Biochemist: The target is a winged helix-turn-helix transcriptional regulator from Sphingomonadales.

Its sequence is: MSSGQPRFDLVDFGNYISQVNPVIRTTTEAIEALRAFNRFHTQFFGVLEASFMGSGLSLAEARVLFEIARCQPVPASGIQAELGLDAGYLSRMIRRFEASELVYRDRGVDARQRPISLTVKGRDVLGAVDSEVQQDVAASIAHLDSLDRAALVEALQTVTALLSRGKAER

The starting minibinder is: LLLLFDDDDDFDEDDLDDEELEEYAKEMMKRFAKFMSENYGVDEEEVYNKFEKKWKQRDAISPRDIIQELKFLFKYFGVL

A model of the two together, with the target as the first chain:
């Protein structure tokens, strides 16, 4: 009559739970969840369209212009260090941006630095890119009501907070 | 994750003429399209055709710079 009652050792139960338990999140499970989200996000937002951008910019070109906007006036070495681009490629890209009047170099006090800033035209090009991205994102979430939008914002803020905690320490 | 050009360290892009660079860039586009299809579920031929169309629309962009753009894209999506 006593055969129907299982016996648990608390140490053994804790070990068993951590090995098979979906409520305890291992490093591997977190990595897999983030990778799965990145795959979904890429497919969901049409990453190919973002990579080509309607402005005629490549992803790398857009990233360089955004970095200039964020840090201007900025030397080419600073852009290279942040984005990890090939030095020759970045140099040729900046020359194309200058020829297209998207950026200018400070010809003032220190010619050896030659920091880079956006022109008015460069800011307009980035504004158009940003506006197109906003329209695409707005279309992608247009089916959400206000409650679902609030839930989305909260979820994204949580993810951003968790992933950002270690990056800004230096 | 595999980076396309990291597996061939004896390959120097500076040794290629323009026709060879163009063929290399086309091969990289094919490999990128296949990578995206296998890992992100997008249509392989659609990815390649959109990339090729955009390359043709961009005058003054050399095959050398297309190769660098593709390396950046592989690095970006290969980490995901």
């Amino acid at each position: 009559m006593s055969s129907g009652q299982p016996r648990f050792d608390l140490v053994d139960f804790g070990n068993y739970i951590s090995q098979v338990n979906p409520v305890i999140r291992t490093t591997t499970e977190a990595i897999e969840a983030l990778r799965a989200f990145n795959r979904f996000h890429t497919q969901f937002f049409g990453v190919l369209e973002a990579s080509f951008m309607g402005s005629g910019l490549s992803l790398a070109e857009a990233r360089v212009l955004f970095e200039i906007a964020r840090c201007q006036p900025v030397p080419a070495s600073g852009i290279q260090a942040e984005l990890g681009l090939d030095a020759g490629y970045l140099s040729r890209m900046i020359r194309r941006f200058e020829a297209s009047e998207l950026v200018y170099r400070d010809r003032g006090v220190d010619a050896r630095q030659r920091p880079i800033s956006l022109t008015v035209k460069g800011r307009d090009v980035l504004g158009a890119v940003d506006s197109e991205v906003q329209q695409d994102v707005a279309a992608s979430i247009a089916h959400l009501d206000s409650l679902d939008r609030a839930a989305l914002v909260e979820a994204l803020q949580t993810v951003t907070a968790l992933l950002s905690r270690g990056k800004a320490e230096r | 994750l595999l980076l396309l050009f990291d597996d061939d360290d004896d390959f120097d892009e500076d040794d290629l003429d323009d026709e060879e660079l163009e063929e290399y860039a086309k091969e990289m586009m094919k490999r990128f399209a296949k990578f995206m299809s296998e890992n992100y579920g997008v249509d392989e031929e659609e990815v390649y055709n959109k990339f090729e169309k955009k390359w043709k629309q961009r005058d003054a962009i050399s095959p050398r710079d297309i190769i660098q753009e593709l390396k950046f894209l592989f690095k970006y999506f290969g980490v995901l």

Structural biologist: All the structures and binding outcomes here are computational predictions, and none has been measured.

Biochemist: The first variant changes the binder's Val42 to Phe and Phe51 to Leu. What happens?

Structural biologist: Val42, in a loop, has no stable target contact, while Phe51, in helix 2, rests on target Phe52. Predicted binding is improved, so this becomes the working design. Phe42 reaches target Thr42, while Leu51 loses its predecessor's contact. The new packing may help, but either edit could be responsible.

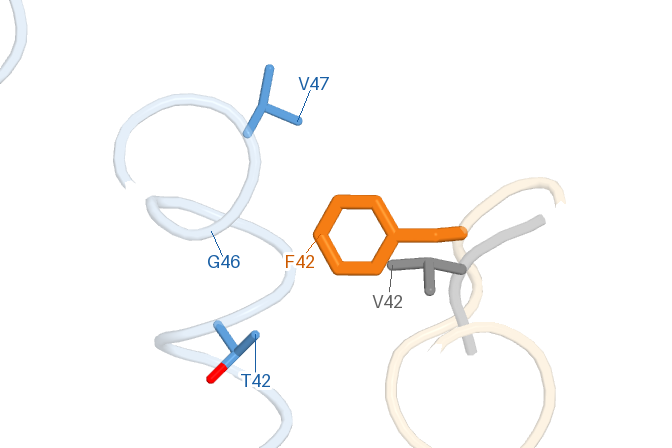
Val42 to Phe beside target Thr42 and Val47, with the old side chain gray, the new one orange and target residues blue. Only one of the repeated predictions is pictured each time, with dashes for its possible hydrogen bonds; only those that persist from model to model count as bonds in the text.

Biochemist: What about Phe42 to Leu with Phe72 to Pro?

Structural biologist: Phe42 touches target Thr42, and Phe72, in helix 3, nestles among target Leu59, Ala60, Arg63 and Leu85. The variant scores far below the working design and cannot be placed reliably on the target. Proline probably disrupts the helix as well as removing the ring.

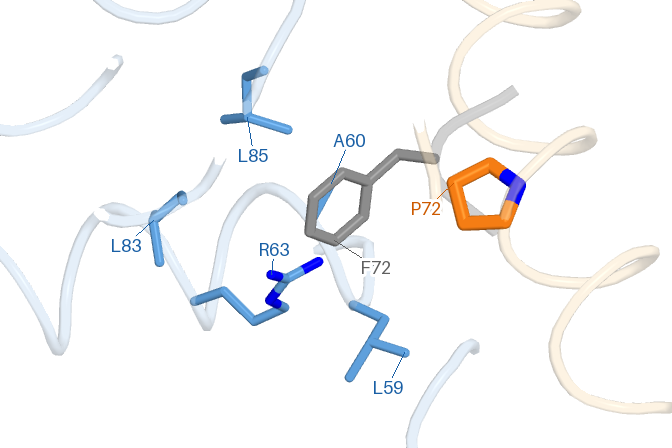
Phe72 to Pro near target Leu59, Ala60, Arg63 and Leu85.

Biochemist: And Gly41 to Ala with Leu73 to Phe?

Structural biologist: Loop residue Gly41 grazes target Gln43, and Leu73, in helix 3, meets target Phe52 and Leu59. Predicted binding is essentially unchanged, so neither edit is kept. Ala41 gains a backbone hydrogen bond to Gln43 as binder Tyr40 loses one, and Phe73 retains only Leu59. Gains and losses may roughly cancel.

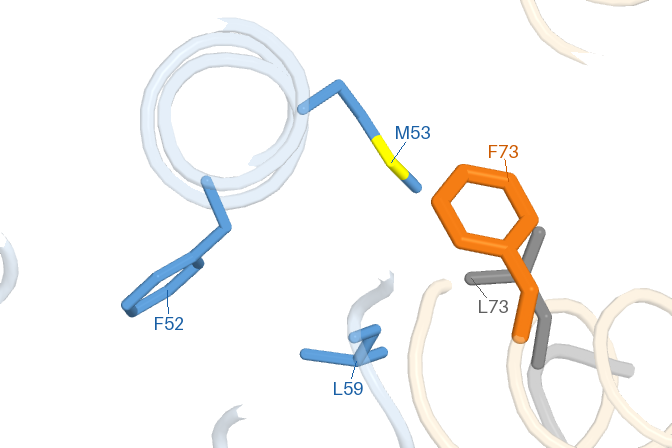
Leu73 to Phe with target Phe52, Met53 and Leu59.

Biochemist: How do the loop edits Ile61 to Leu and Gly78 to Asn fare?

Structural biologist: Ile61 only brushes target Arg96, and Gly78 has no regular partner. The variant scores about level with the working design, which stays. Leu61 lies more fully against Arg96, apparently to little effect, and Asn78 finds no partner either.

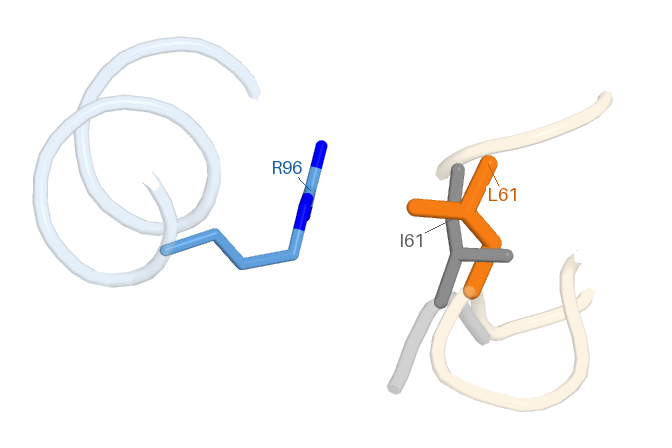
Ile61 to Leu beside target Arg96.

Biochemist: What comes of Ser62 to Pro and Lys75 to Arg?

Structural biologist: Ser62, in a loop, makes no lasting contact, and Lys75, in helix 3, skims target Leu83 and Gly84. Predicted binding is improved, and both edits carry forward. Arg75 hydrogen-bonds to the Gly84 backbone, Pro62 grazes target Arg96, and binder Arg64 now meets target Arg92. The new bond could help, as could a loop stiffened by proline.

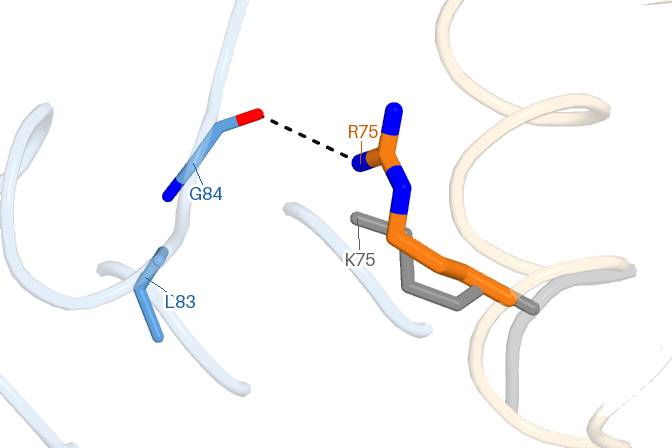
Lys75 to Arg near target Leu83 and Gly84.

Biochemist: Suppose helix 3 takes Asp65 to Glu and Gln68 to Glu?

Structural biologist: Asp65 lies against target Tyr89 and forms salt bridges with target Arg92 and Arg96, while Gln68 contacts target Asp86 and Tyr89. Predicted binding is sharply reduced. Glu65 keeps both bridges but leaves Tyr89, and Glu68 puts a negative charge beside Asp86. Repulsion and lost packing probably both contribute.

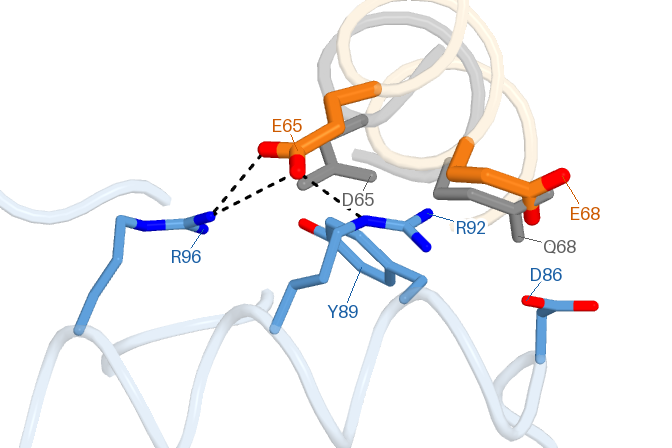
Asp65 to Glu and Gln68 to Glu with target Asp86, Tyr89, Arg92 and Arg96.

Biochemist: What about restoring two starting residues, Phe42 to Val and Arg75 to Lys?

Structural biologist: Phe42 now touches target Thr42, Gln43 and Leu48, and Arg75 bonds to target Gly84. Predicted binding is about unchanged, and the working design keeps Phe42 and Arg75. Val42 retains only Leu48, and Lys75 loses the bond. This hints that Leu51 and Pro62 matter more to the earlier gains than their contacts suggest.

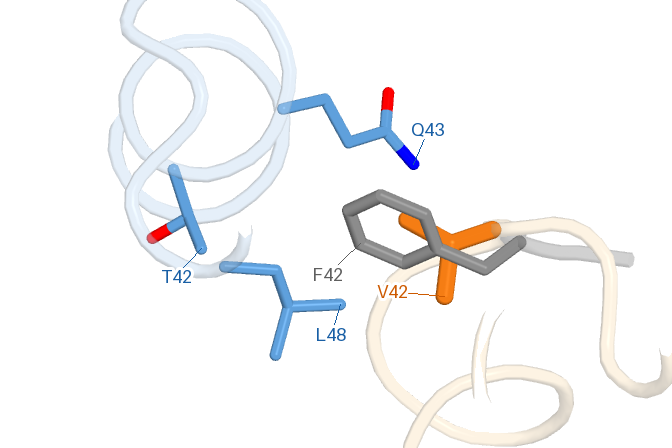
Phe42 to Val near target Thr42, Gln43 and Leu48.

Biochemist: How does Phe42 to Leu do alongside Glu69 to Ile?

Structural biologist: Phe42 has those same three partners. Glu69, in helix 3, sits against target Ser58 and Tyr89, close to the like charge of target Glu61. The variant scores far below the working design, and no dependable bound arrangement emerges. Branched, nonpolar isoleucine may fit this polar spot poorly, though Leu42 could share the blame.

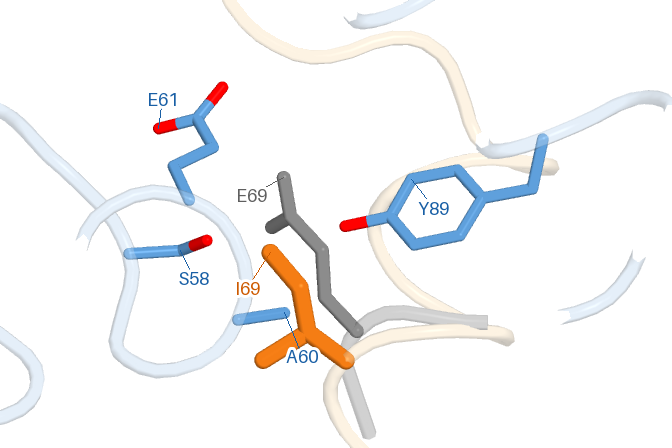
Glu69 to Ile, overlaid on the earlier design's pose, with target Ser58, Glu61 and Tyr89.

Biochemist: And Leu51 to Phe with Glu69 to Ala?

Structural biologist: Leu51 just reaches target Phe52, while Glu69 contacts target Ser58 and Tyr89. Predicted binding is greatly reduced. Phe51 regains its packing with Phe52, but Ala69 scarcely reaches Tyr89. Losing glutamate's contacts may cost more than relieving its repulsion gains.

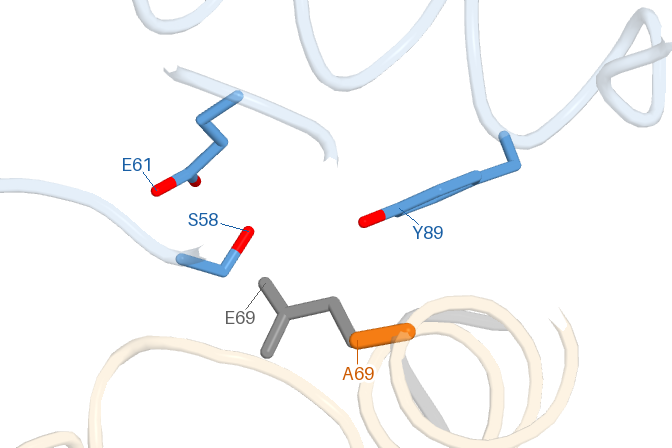
Glu69 to Ala beside target Ser58, Glu61 and Tyr89.

Biochemist: What do Tyr40 to His and Gln68 to Arg do?

Structural biologist: Tyr40, in helix 1, leans on target Arg39 and Thr42, with a backbone hydrogen bond to target Gln43. Gln68 meets target Asp86 and Tyr89. The pair scores below the working design, even though His40 adds a bond to the Arg39 backbone and Arg68 forms a salt bridge with Asp86. Arg68 also approaches target Arg92, which loses its contact with binder Arg64, so repulsion may outweigh the gains.

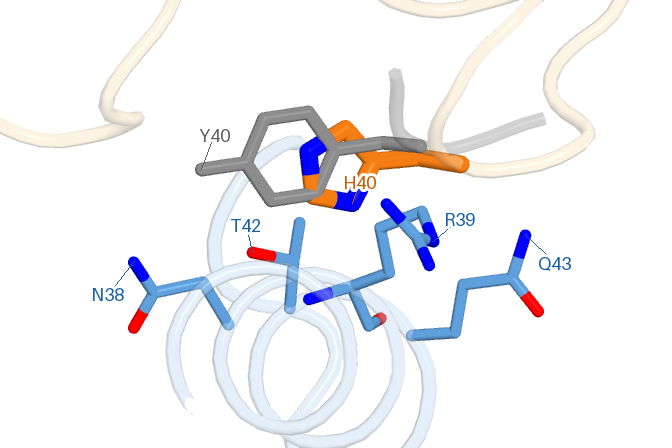
Tyr40 to His with target Arg39, Thr42 and Gln43.

Biochemist: What about Trp55 to Met and Glu69 to Met?

Structural biologist: Trp55, in helix 2, has no consistent target contact, and Glu69 adjoins target Ser58 and Tyr89. Predicted binding is much reduced. Met69 keeps both partners and Met55 gains none, so the contacts don't explain it. Glutamate's polar end may matter, or tryptophan may support the binder's fold.

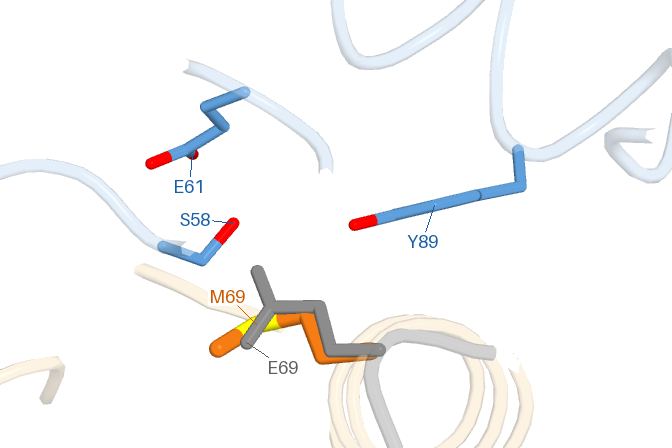
Glu69 to Met near target Ser58, Glu61 and Tyr89.

Biochemist: And Gln68 to Phe with Arg75 to Leu?

Structural biologist: Gln68 rests against target Asp86 and Tyr89, and Arg75 bonds to the backbone of target Gly84. This variant scores below the working design. Phe68 keeps the same neighbors, while Leu75 loses touch with the target. A nonpolar ring beside aspartate may be unfavorable, and leucine cannot replace arginine's polar tip.

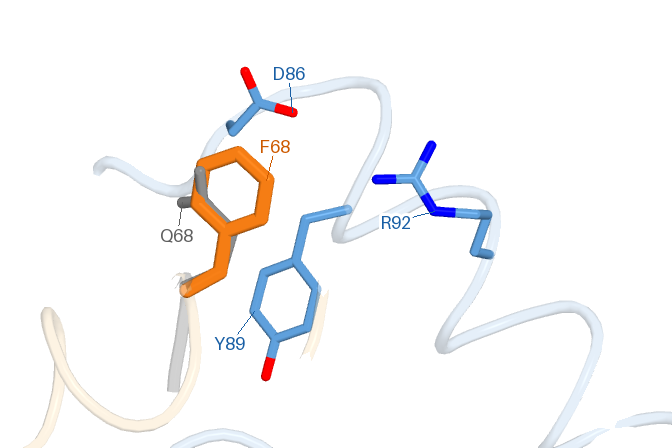
Gln68 to Phe beside target Asp86, Tyr89 and Arg92.

Biochemist: How does Glu69 to Met fare with Phe72 to Leu?

Structural biologist: Glu69 touches target Ser58 and Tyr89, and Phe72 covers the patch around target Leu59 and Leu85. Predicted binding is severely reduced, and the binder's placement becomes uncertain. Leucine may underfill the patch, but Met69 also appears in a large loss with Phe72 intact.

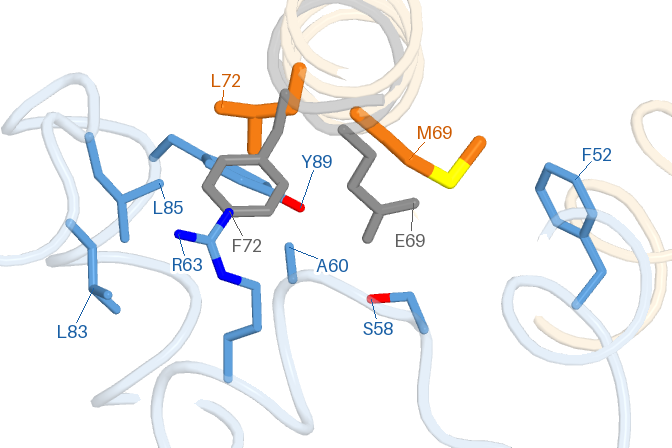
Phe72 to Leu and Glu69 to Met with target Ser58, Ala60, Arg63, Leu85 and Tyr89.

Biochemist: What follows from Lys50 to Ala and Phe72 to Ser?

Structural biologist: Lys50, in helix 2, forms a salt bridge with target Glu49, and Phe72 occupies that largely hydrophobic patch. The variant scores far below the working design. Ala50 loses the bridge, and Ser72 only skims target Ala60, Arg63 and Leu85. Serine is probably too small and polar to replace the ring, and the missing bridge may add to the cost.

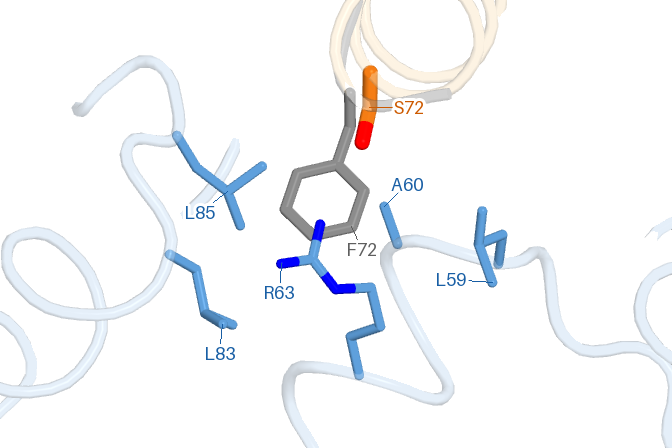
Phe72 to Ser near target Leu59, Ala60, Arg63 and Leu85.

Biochemist: And Lys50 to Val with Ile61 to Thr?

Structural biologist: Lys50 pairs with target Glu49, and Ile61 by now lies against target Arg96. Predicted binding is reduced. Val50 trades the salt bridge for contact with target Phe52, while Thr61 no longer holds Arg96. Either loss could account for the drop.

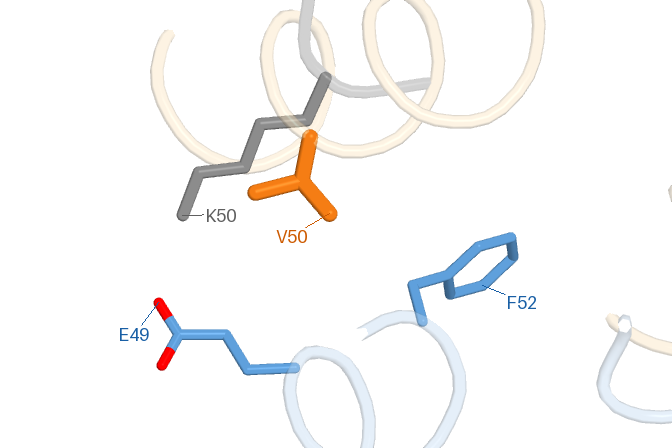
Lys50 to Val beside target Glu49 and Phe52.

Biochemist: What about Tyr40 to Phe and Arg75 to Ile?

Structural biologist: Tyr40 contacts target Arg39, Thr42 and Gln43, and Arg75 bonds to target Gly84. Together the edits score below the working design. Phe40 keeps its packing but loses the backbone bond to Gln43, and Ile75 makes no stable contact. Since lysine seems tolerated at 75, that position may prefer a long, positive side chain without needing that particular bond.

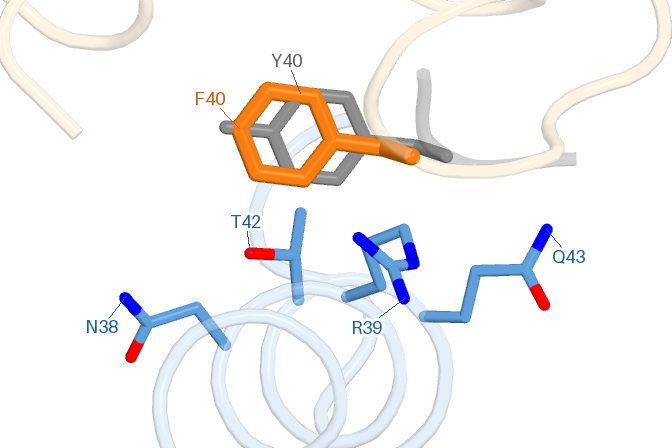
Tyr40 to Phe with target Arg39, Thr42 and Gln43.

Biochemist: How do Phe42 to Ser and Gln68 to Leu compare?

Structural biologist: Phe42 lies on target Thr42, Gln43 and Leu48, and Gln68 on target Asp86 and Tyr89. Predicted binding is strongly reduced. Ser42 holds none of those contacts, and binder Phe32 also leaves Leu48, while Leu68 keeps its neighbors. Lost hydrophobic packing is a plausible cause, as is a nonpolar group beside Asp86.

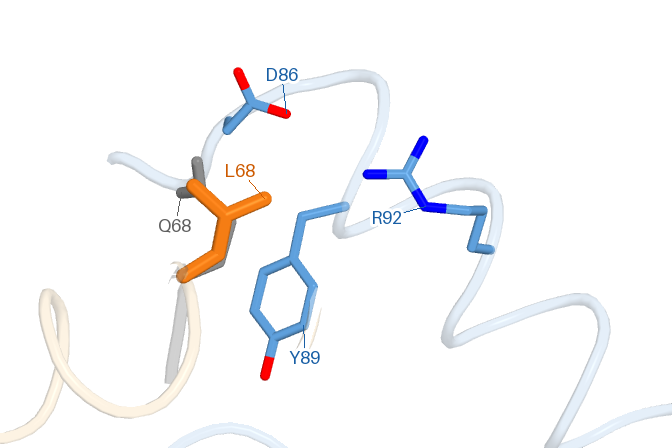
Gln68 to Leu near target Asp86, Tyr89 and Arg92.

Biochemist: And Phe35 to Thr with Phe77 to Tyr?

Structural biologist: Phe35, in helix 1, has no regular target partner, and Phe77, in helix 3, touches target Thr42 and Val47. The variant scores above the working design and replaces it. Tyr77 keeps the same partners, Thr35 gains none, and target Leu48 now meets binder Leu51 instead of binder Phe32 and Val47. Subtle repacking may help, but the contacts give no clear explanation.

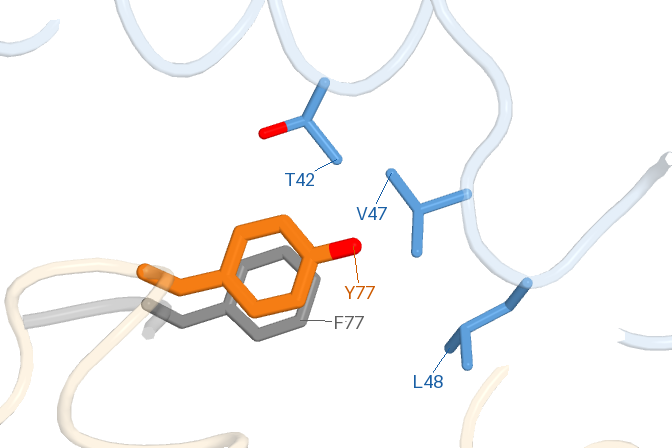
Phe77 to Tyr beside target Thr42, Val47 and Leu48.

Biochemist: Which design is best overall?

Structural biologist: That one, which scores far above the start and has a confidently predicted interface. It carries Phe35 to Thr, Val42 to Phe, Phe51 to Leu, Ser62 to Pro, Lys75 to Arg and Phe77 to Tyr.

Its sequence is: LLLLFDDDDDFDEDDLDDEELEEYAKEMMKRFAKTMSENYGFDEEEVYNKLEKKWKQRDAIPPRDIIQELKFLFRYYGVL

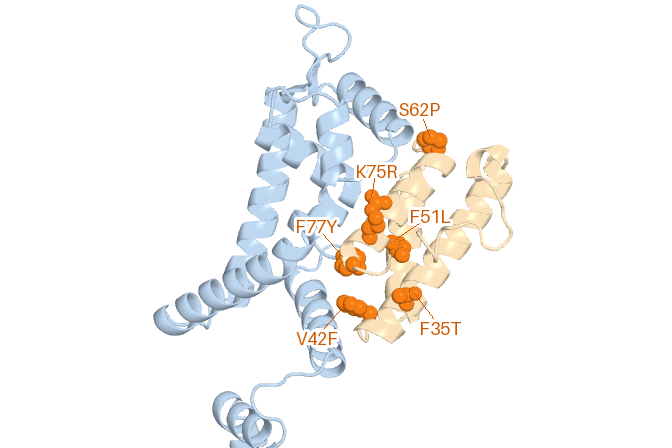
The whole final complex, with the target pale blue, the binder pale orange and side chains that differ from the start as orange spheres.

Biochemist: So what does this target want from a binder?

Structural biologist: Every variant pairs two edits, so single-position preferences are inferences. The predictions favor an interface built around the binder's helix 3. It has a large hydrophobic ring at 72 against target Leu59 and Leu85, aspartate at 65 bridging target Arg92 and Arg96, and neutral, polar glutamine at 68 beside target Asp86. Glutamate is favored at 69 despite the nearby target Glu61.

Around that core, they favor the binder's Tyr40, hydrophobic side chains at 42 and 61, Lys50 facing target Glu49, and arginine or lysine at 75. Leu51, Pro62, Thr35 and Tyr77 accompany predicted gains, though their separate roles are unresolved. The predictions argue against proline or smaller side chains at 72, nonpolar replacements at 69 or 75, and charged or hydrophobic ones at 68.